RNA polymerase sigma factors guide the bacterial transcription machinery to promoters, and the target here was an alphaproteobacterial protein of this family, named for its sigma-70 region 4 type 2 domain. The site posed a mixed chemical problem. Leucines, aromatic residues and a proline offered greasy surface, but acidic side chains and an arginine sat among them. A binder therefore had to bury hydrophobic groups while answering charges of both signs.

Target sequence: MKWHHSLSRAYWLWIRVKRYPQYARRLGADPPVLDQLDLAMDLLWPFARRVFLMHRVDELPYGVIAIAVDVDVATVERCVADALWSVRMVRREFE

Starting antibody Fv, heavy and light variable domains: VH: QVQLQQPGAELVQPGTSVRLSCKASGYSLTLYRMHWVKQRPGQGLEWIGEIVSLLGIINYNEKFKTKATLTVDKSSSTAYMQLSSLTSEDSAVYYCTRLGYSEYYRNYWGQGTLVTVSA VL: DIQMTQSPASLSASVGETVTITCRASGNIDDDLAWYQQKQGKSPQLLVYNAYILADGVPSRFSGSESGTQYSLKINSLQPEDFGSYYCQHDGYFPFTFGSGTKLELK

Computed backbone of the complex, before any changes:
Amino acid sequence: MKWHHSLSRAYWLWIRVKRYPQYARRLGADPPVLDQLDLAMDLLWPFARRVFLMHRVDELPYGVIAIAVDVDVATVERCVADALWSVRMVRREFE
Amino acid sequence: QVQLQQPGAELVQPGTSVRLSCKASGYSLTLYRMHWVKQRPGQGLEWIGEIVSLLGIINYNEKFKTKATLTVDKSSSTAYMQLSSLTSEDSAVYYCTRLGYSEYYRNYWGQGTLVTVSA
Amino acid sequence: DIQMTQSPASLSASVGETVTITCRASGNIDDDLAWYQQKQGKSPQLLVYNAYILADGVPSRFSGSESGTQYSLKINSLQPEDFGSYYCQHDGYFPFTFGSGTKLELK
Repeated sequence: MKWHHSLSRAYWLWIRVKRYPQYARRLGADPPVLDQLDLAMDLLWPFARRVFLMHRVDELPYGVIAIAVDVDVATVERCVADALWSVRMVRREFE
Repeated sequence: QVQLQQPGAELVQPGTSVRLSCKASGYSLTLYRMHWVKQRPGQGLEWIGEIVSLLGIINYNEKFKTKATLTVDKSSSTAYMQLSSLTSEDSAVYYCTRLGYSEYYRNYWGQGTLVTVSA
Repeated sequence: DIQMTQSPASLSASVGETVTITCRASGNIDDDLAWYQQKQGKSPQLLVYNAYILADGVPSRFSGSESGTQYSLKINSLQPEDFGSYYCQHDGYFPFTFGSGTKLELK
């Protein structure tokens, strides 16, 4: 199922358990950076967080995500932008 | 220890405005989402909106978009909600809450402020 | 907006009984659902989040489940402290609406 809510829940659990270290290493992670990523993801609207993780963890292109969650591509782009903004603002708070 | 402190009651006149406070202690207010919830006497809960001050984001329930204004004063670690053009329908308990759903963020509620709009 | 239809509005039960409260979402909320308990004169307290996960300190007699867009809170072997009001809330899409509530009363 490409866009079922069960997959979104499974991806969130998966990112926290199985993929999170890989994502964190791309950001130069150590334990404090991992905590910052958790904070940044929790600041996001849950839909935006889910869209971002579908893009970054499942490596889905925007068009596929848009179909899966029944929104236009511009909405997917905004969700990804909001996620990157959250990461930047959280990191600035700890500089 | 996380606490959200709200005044117990506000008695206000119809047609005026009131600003409700929610003082946060024990955590950094900017790193979490702060929500506001309305409960009329003997009624259920209504979500008013949230403020995510670090990101400069405020999300309102459309029902409350012209009634409520959410702000944060970082220096005093206090969240505020202003209610405008008060009517008897605004008489309620108003809660601030840090709604956390992950194992890293516990759910915390203020004790509520009873707003009474008297004629 | 996604509406949460909560039932029943009130429920009478005895200590030791098992009860179930339901909420139906008007659209897909991807298990972004929480259950709260509110005792009279007190603030709400989180019981369950992500539809299934018990909050810290919540007894194991509480459990959450889902079937499609219907979500349930089950309370096994009711205790005297379980009586009060219960609310669901989704956090999938704005606005984050609550269910209308269920008052659980001692029979």

Binder residues carry the prefix H: or L: and are numbered sequentially along each chain; residues without a prefix belong to the target. In the starting design, H:L54 and H:L55 of CDR-H2 covered helical residues including L43, W85 and M89, while CDR-L3 aromatics lay against W45 and F47. L:D30 and L:D32 paired with R50, and framework H:K74 paired with E93. All structures and all changes in binding described here were computed, and none was checked by experiment.

## Mutant 1: L:50 and L:94

The replacements were N to Y at position L:50, in CDR-L2, and F to Y at position L:94, in CDR-L3. L:N50 had made only marginal contact with R9; L:F94 had packed against W45. Together, the replacements were predicted to weaken binding to the target. L:Y94 still lay on W45, and L:Y50 only grazed S8. Elsewhere H:Y105 gained packing on D38, but H:L55 lost its contacts with W85, including a backbone hydrogen bond, and L:F96 left W45. The added polarity of tyrosine may have suited the greasy W45 region less well, though the pair was not separated.

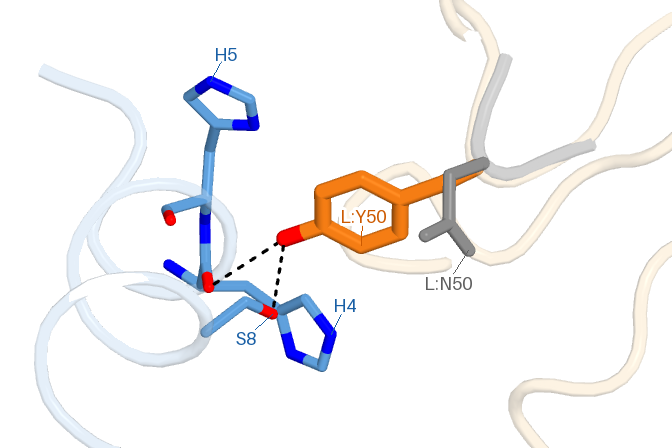
The L:N50Y replacement, with the old side chain in gray, the new one in orange and target residues H4, H5 and S8 in blue. Here and below, any dashes link polar atoms that lie close in one sampled model; the description keeps to bonds found in a majority of the models.

## Mutant 2: H:55 and L:94

Here L became G at position H:55, in CDR-H2, and F became L at position L:94. H:L55 had packed on L43, W85, S86 and M89, and its backbone had hydrogen-bonded to W85. L:F94 had packed on W45. The mutant was predicted to underperform the running best by a wide margin. The model no longer placed the binder convincingly, so no new contacts can be described. Glycine has no side chain to fill a hydrophobic contact, a likely contributor, but the share due to L:F94L is unknown.

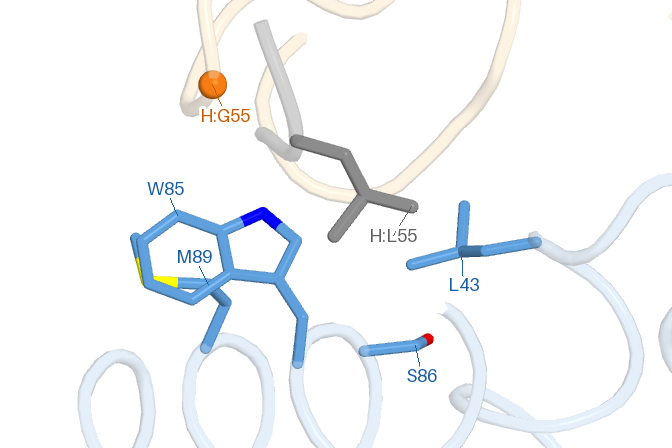
The H:L55G replacement, laid onto the earlier design's pose, near target residues L43, W85, S86 and M89.

## Mutant 3: H:102 and H:104

Two CDR-H3 replacements came together: S to N at position H:102 and Y to Q at position H:104. H:S102 had hydrogen-bonded to D42, and H:Y104 had packed on D38. The computed verdict was neutral for binding. The binder shifted on the target, H:N102 met D42 through a backbone hydrogen bond, and H:Q104 hydrogen-bonded to D38. Polar contacts with both acids thus remained, which may be why little changed.

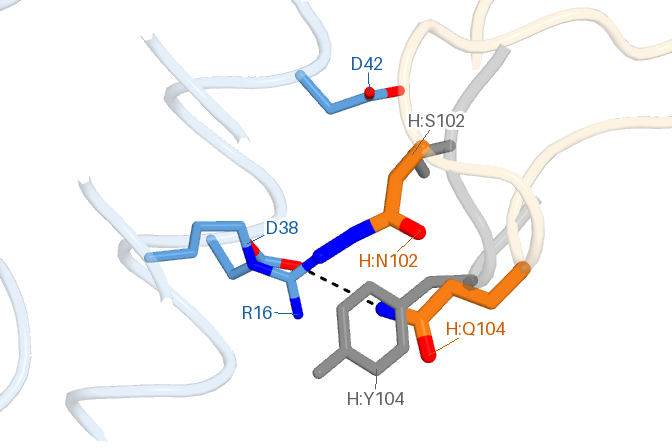
The H:S102N and H:Y104Q replacements near target residues R16, D38 and D42.

## Mutant 4: H:54 and H:104

The replacements were L to I at position H:54, in CDR-H2, and Y to N at position H:104. H:L54 had packed on M89, V90 and E93; H:Y104 had packed on D38. All told, this mutant was predicted to bind the target more weakly. H:I54 kept M89 and E93 but lost V90, and H:N104 made only slight contact with D38. H:V52 also left L43, the L:D30 salt bridge with R50 disappeared, and L:F96 lost W45. The broad loss of contacts fits the result, but does not show which replacement caused it.

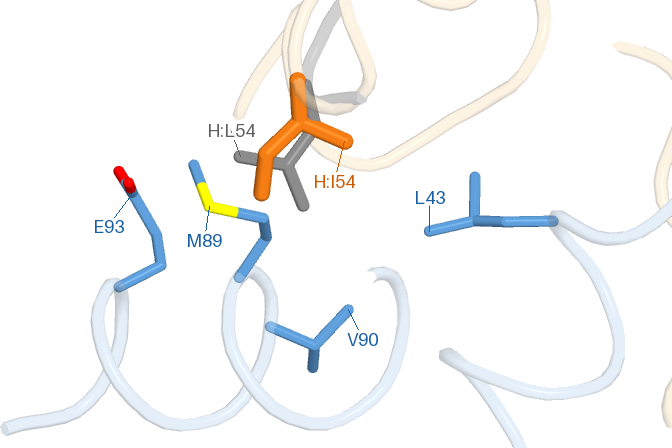
The H:L54I replacement near target residues L43, M89, V90 and E93.

## Mutant 5: H:33 and L:28

R became F at position H:33, in CDR-H1, and N became G at position L:28, in CDR-L1. H:R33 had packed on L43 and hydrogen-bonded to the backbone of L44, despite lying near the like-charged R49. L:N28 had only brushed W3. For this pair the predicted binding verdict was strongly unfavorable. No dependable placement emerged from the model. Phenylalanine could not replace the arginine side chain's hydrogen bond, a plausible reason for the loss, though L:N28G was never tested alone.

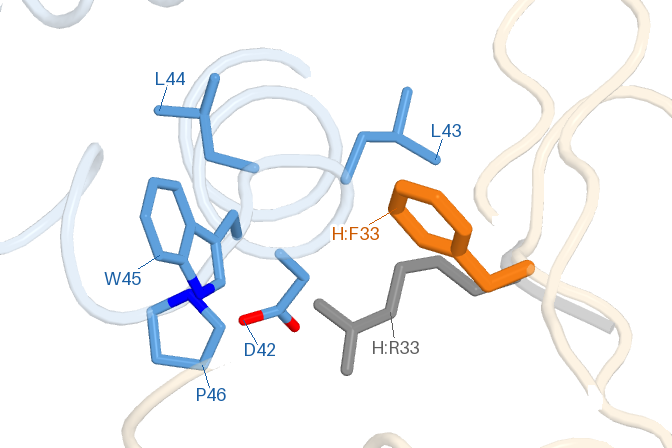
The H:R33F replacement, laid onto the earlier design's pose, near target residues D42, L43, L44, W45 and P46.

## Mutant 6: H:105 and L:32

The replacements were Y to L at position H:105, in CDR-H3, and D to Q at position L:32, in CDR-L1. H:Y105 had packed on D42, and L:D32 had formed a salt bridge with R50. The pair was predicted to weaken binding to the target. The pose shifted; H:L105 packed on L39 and D42, while L:Q32 packed on P46. H:L55 lost its backbone hydrogen bond to W85, and L:F96 left W45. Neutral glutamine cannot pair with R50 as an acid does, which may have contributed.

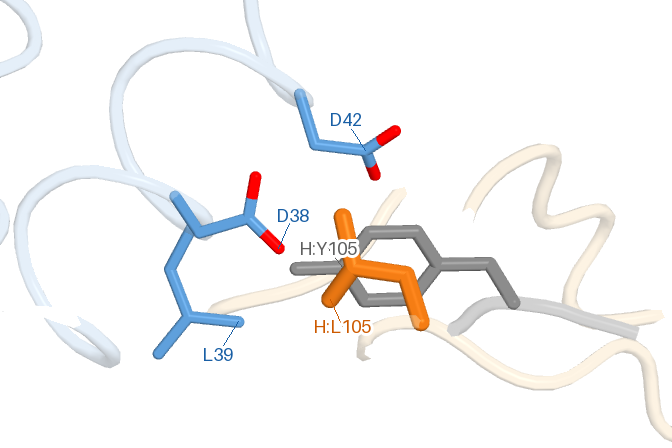
The H:Y105L replacement near target residues D38, L39 and D42.

## Mutant 7: L:30 and L:50

In the light chain, D became S at position L:30, in CDR-L1, and N became Q at position L:50, in CDR-L2. L:D30 had packed on R50 and formed a salt bridge with it; L:N50 had made only marginal contact with R9. The mutant was predicted to match the running best. The binder shifted, L:S30 made only a faint contact with R50, and L:Q50 had no lasting contact. The contacts alone do not explain why losing that salt bridge cost so little.

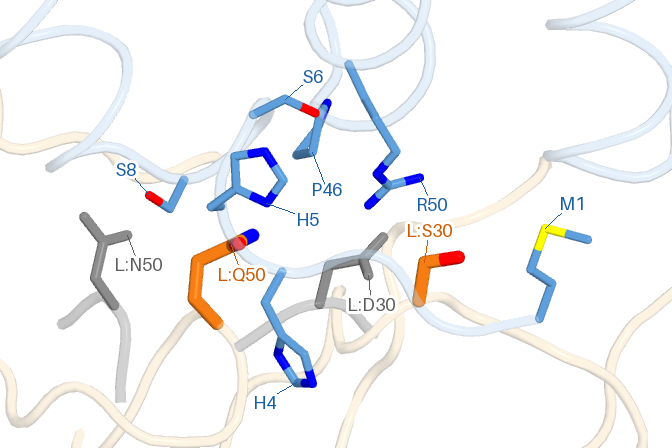
The L:D30S and L:N50Q replacements near target residues M1, H4, H5, S6, S8, P46 and R50.

## Mutant 8: H:33 and L:28

R became H at position H:33, and N became D at position L:28. The arginine had packed on L43 and hydrogen-bonded to the backbone of L44; the asparagine had only brushed W3. The computed verdict was strongly destabilizing for binding. Again, the model gave no reliable arrangement from which to read new contacts. Histidine is shorter than arginine and less reliably charged, so it may have been a poor substitute, but the contribution of L:N28D remained open.

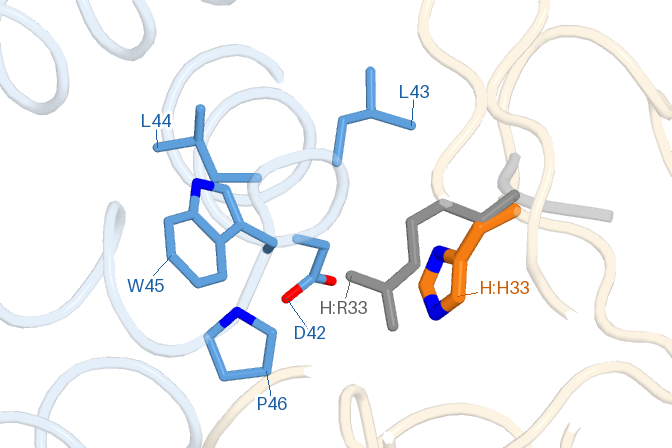
The H:R33H replacement near target residues D42, L43, L44, W45 and P46.

## Mutant 9: H:32 and H:105

Y became Q at position H:32, in CDR-H1, and Y became D at position H:105, in CDR-H3. H:Y32 had lightly touched L39 and L43, while H:Y105 had packed on D42. All told, the mutant was predicted to bind no differently from the running best. H:Q32 made slight contacts with D42 and L43, and H:D105 sat near D42, acid beside acid. L:F96 also lost W45. These contacts would suggest a penalty, and they do not explain the neutral result.

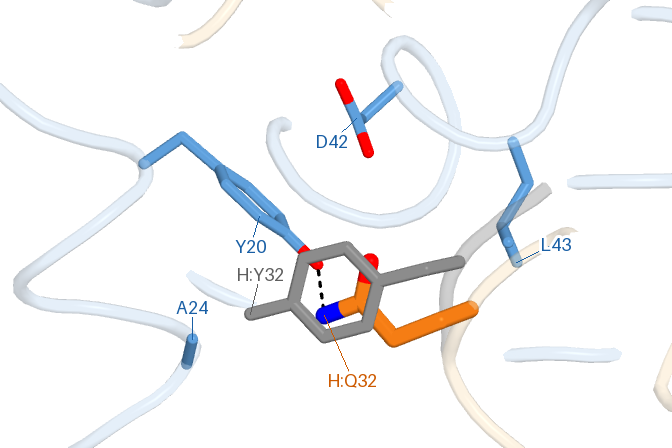
The H:Y32Q replacement, with the old binder laid onto the new pose, near target residues Y20, A24, D42 and L43.

## Mutant 10: H:33 and H:52

R became Y at position H:33, and V became M at position H:52, in CDR-H2. The arginine had packed on L43 and hydrogen-bonded to the backbone of L44; H:V52 had also packed on L43. The predicted binding verdict was strongly unfavorable. The modelled complex could not be placed with confidence. Tyrosine lacks arginine's positive charge, which may have mattered, but both replacements altered contacts with L43 and their effects could not be separated.

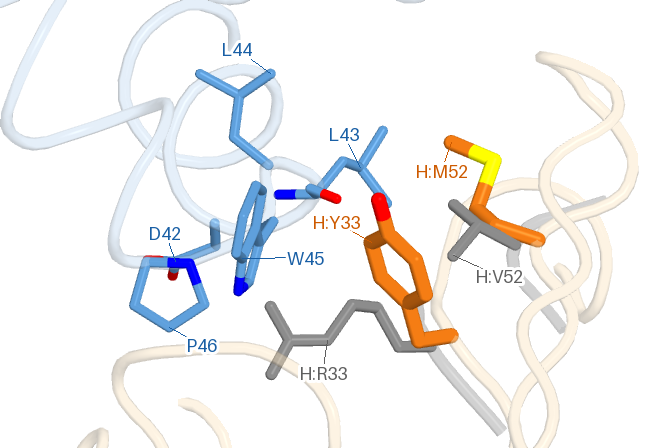
The H:R33Y and H:V52M replacements, laid onto the earlier design's pose, near target residues D42, L43, L44, W45 and P46.

## Mutant 11: H:32 and H:55

Y became R at position H:32, and L became A at position H:55. H:Y32 had only lightly touched L39 and L43. H:L55 had packed on L43, W85, S86 and M89, with a backbone hydrogen bond to W85. Together the replacements were predicted to weaken binding severely. No trustworthy pose remained. Alanine's small side chain offers much less hydrophobic surface than leucine's, a likely part of the cause, although H:Y32R may also have contributed.

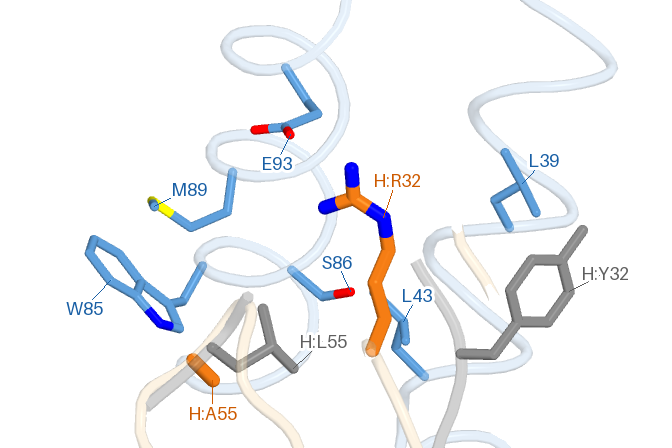
The H:Y32R and H:L55A replacements, laid onto the earlier design's pose, near target residues L39, L43, W85, S86, M89 and E93.

## Mutant 12: H:102 and H:104

S became K at position H:102, and Y became D at position H:104. H:S102 had hydrogen-bonded to D42, and H:Y104 had packed on D38. The mutant was predicted to outperform the running best, so both replacements were carried forward. H:K102 formed a salt bridge with D38, H:D104 had no lasting target contact, and neighboring H:Y101 gained packing on P46 and R49. Lysine's positive charge suits this acidic patch and may have helped, but the pair was not split.

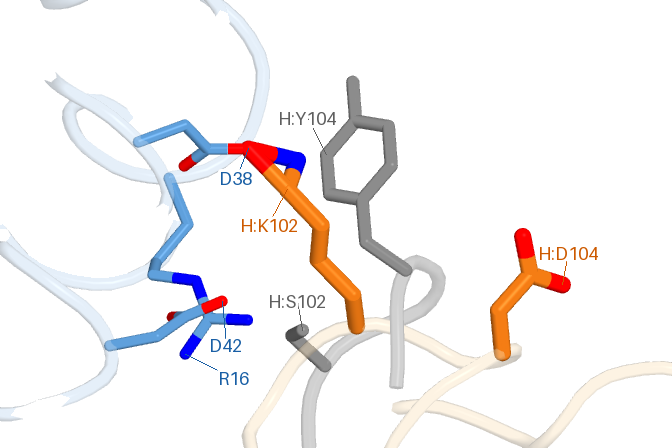
The H:S102K and H:Y104D replacements near target residues R16, D38 and D42.

## Mutant 13: L:92 and L:93

Built on that new running best, this mutant changed G to Y at position L:92 and Y to W at position L:93, both in CDR-L3. L:G92 had barely met W45 and F47, whereas L:Y93 had packed on both. The computed verdict was stabilizing for binding, and both replacements were carried forward. The pose shifted: L:Y92 packed on F47, and L:W93 packed on W45, F47 and V71. H:Y101 lost P46. The larger aromatic surface probably suited this hydrophobic area, though credit belongs to the pair.

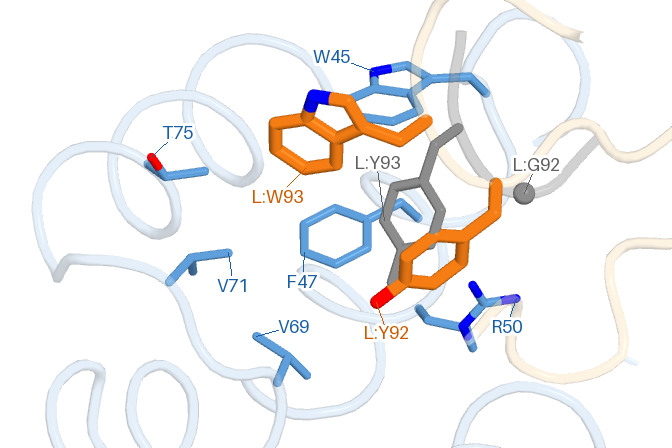
The L:G92Y and L:Y93W replacements near target residues W45, F47, R50, V69, V71 and T75.

## Mutant 14: H:31 and L:31

L became Y at position H:31, in CDR-H1, and D became N at position L:31, in CDR-L1. H:L31 had packed on L39 and F94; L:D31 had no lasting target contact. All told, the mutant was predicted to bind the target about as strongly as the running best. The pose shifted, and H:Y31 packed on L39, E93 and F94 while hydrogen-bonding to E93. H:R33 gained L44, and H:L54 gained L43. L:N31 remained without a lasting contact. Why the added contacts brought no predicted gain is unclear.

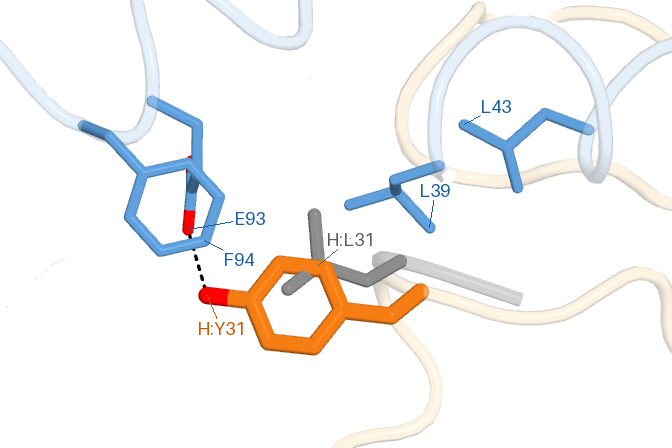
The H:L31Y replacement near target residues L39, L43, E93 and F94.

## Mutant 15: H:102 and L:30

K became Y at position H:102, and D became E at position L:30. In the running best, H:K102 had packed on D38 and D42 and formed a salt bridge with D38; L:D30 had packed on R50 and paired with it. The predicted binding verdict was neutral. After a shift in pose, H:Y102 packed on I15, D42 and R49, while L:E30 packed on H4 and R50 and hydrogen-bonded to H4. The new contacts may have offset the lost salt bridges.

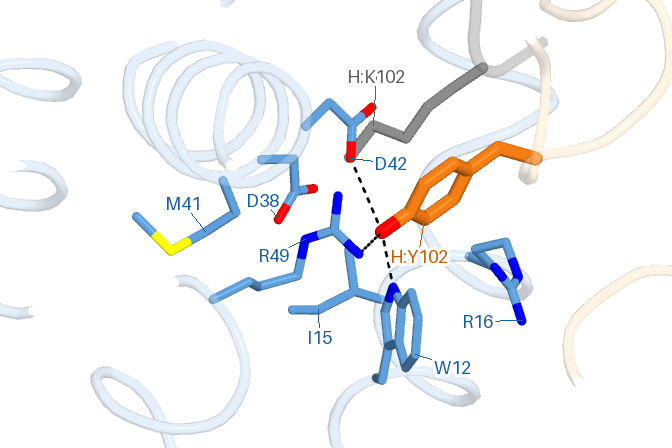
The H:K102Y replacement near target residues W12, I15, R16, D38, M41, D42 and R49.

## Mutant 16: H:32 and L:53

Y became W at position H:32, and I became M at position L:53, in CDR-L2. H:Y32 had made slight contact with L43; L:I53 had no lasting target contact. The pair was predicted to leave binding essentially as it was. The pose shifted, H:W32 still met L43 only lightly, and L:M53 grazed R9. Elsewhere H:T30 hydrogen-bonded to E93, H:R33 gained L44, and L:E66 formed a salt bridge with K2. Both altered side chains stayed peripheral, consistent with the small effect.

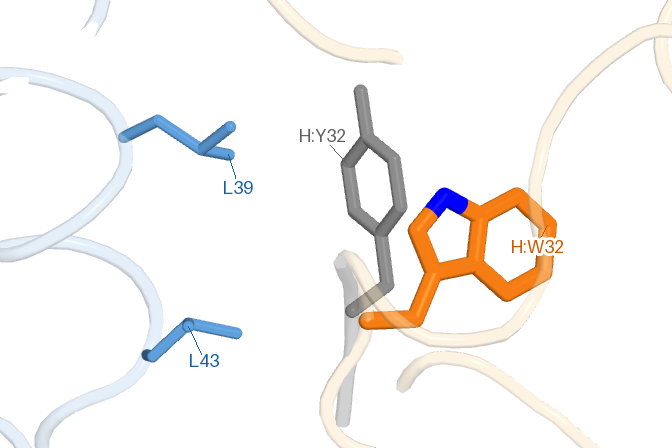
The H:Y32W replacement near target residues L39 and L43.

## Mutant 17: H:33 and L:28

R became L at position H:33, and N became Y at position L:28. In the running best, H:R33 had packed on L43 and W45, while L:N28 had no lasting target contact. The mutant was predicted to underperform the running best. The pose shifted; H:L33 kept L43 but lost W45, and L:Y28 packed on K2. H:L29 gained F94, and H:Y32 gained packing on L39 and a hydrogen bond to E93, but H:L31 lost F94. Leucine's shorter, uncharged side chain may have been a poor substitute for arginine.

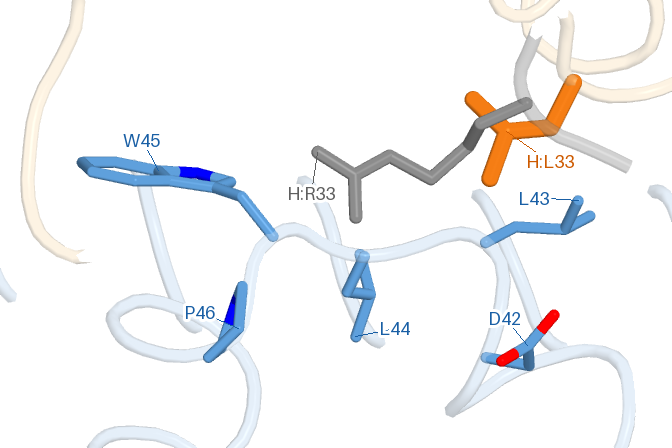
The H:R33L replacement near target residues D42, L43, L44, W45 and P46.

## The overall best and what the target wants

The overall best was mutant 13, which combined S to K at position H:102, Y to D at position H:104, G to Y at position L:92 and Y to W at position L:93. It was predicted to bind far better than the starting design, with moderate confidence in its modelled interface.

Final binder, heavy and light variable domains: VH: QVQLQQPGAELVQPGTSVRLSCKASGYSLTLYRMHWVKQRPGQGLEWIGEIVSLLGIINYNEKFKTKATLTVDKSSSTAYMQLSSLTSEDSAVYYCTRLGYKEDYRNYWGQGTLVTVSA VL: DIQMTQSPASLSASVGETVTITCRASGNIDDDLAWYQQKQGKSPQLLVYNAYILADGVPSRFSGSESGTQYSLKINSLQPEDFGSYYCQHDYWFPFTFGSGTKLELK

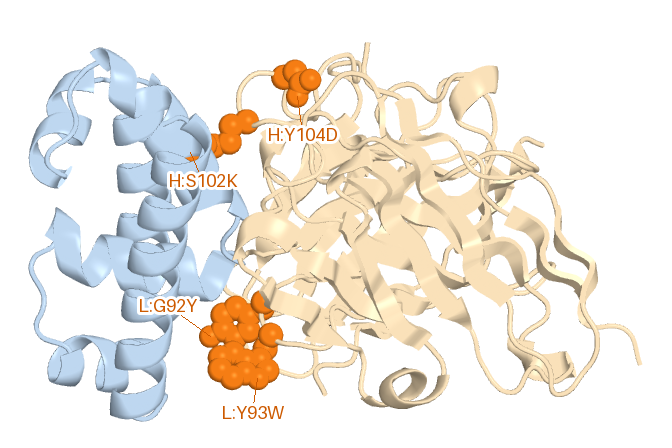
The whole final complex, with the target in pale blue, the binder in pale orange and the side chains that differ from the start as orange spheres.

For this target, the predictions favored a hydrophobic core with charges placed around it. Position H:55 appeared to need leucine's bulk against L43, W85 and M89: glycine and alanine both accompanied large predicted losses. Leucine was also the better-supported choice at H:54, where isoleucine was part of a weaker pair. Arginine was favored at H:33, since phenylalanine, histidine, tyrosine and leucine all came with losses. Every one of these replacements had a partner, so the evidence is consistent rather than conclusive.

In CDR-L3, the predictions favored broad aromatic side chains at L:92 and L:93 against W45, F47 and V71, and phenylalanine at L:94 against W45. Tyrosine and leucine at L:94 both appeared in weaker pairs.

Charge called for more nuance. Lysine at H:102 complemented D38, yet tyrosine there performed about as well by making other contacts. An acid at L:32 matched R50, and its only tested replacement, glutamine, came in a weaker pair. At L:30, by contrast, serine and glutamate were both tolerated. H:32 accepted glutamine or tryptophan, and H:31 accepted tyrosine, each with little predicted change.

The predictions therefore advise against shrinking H:55, replacing the arginine at H:33 or giving up the aromatic contacts around W45. They leave more freedom at the lightly engaged edges, and they suggest judging a salt bridge by the whole interface rather than by its presence alone.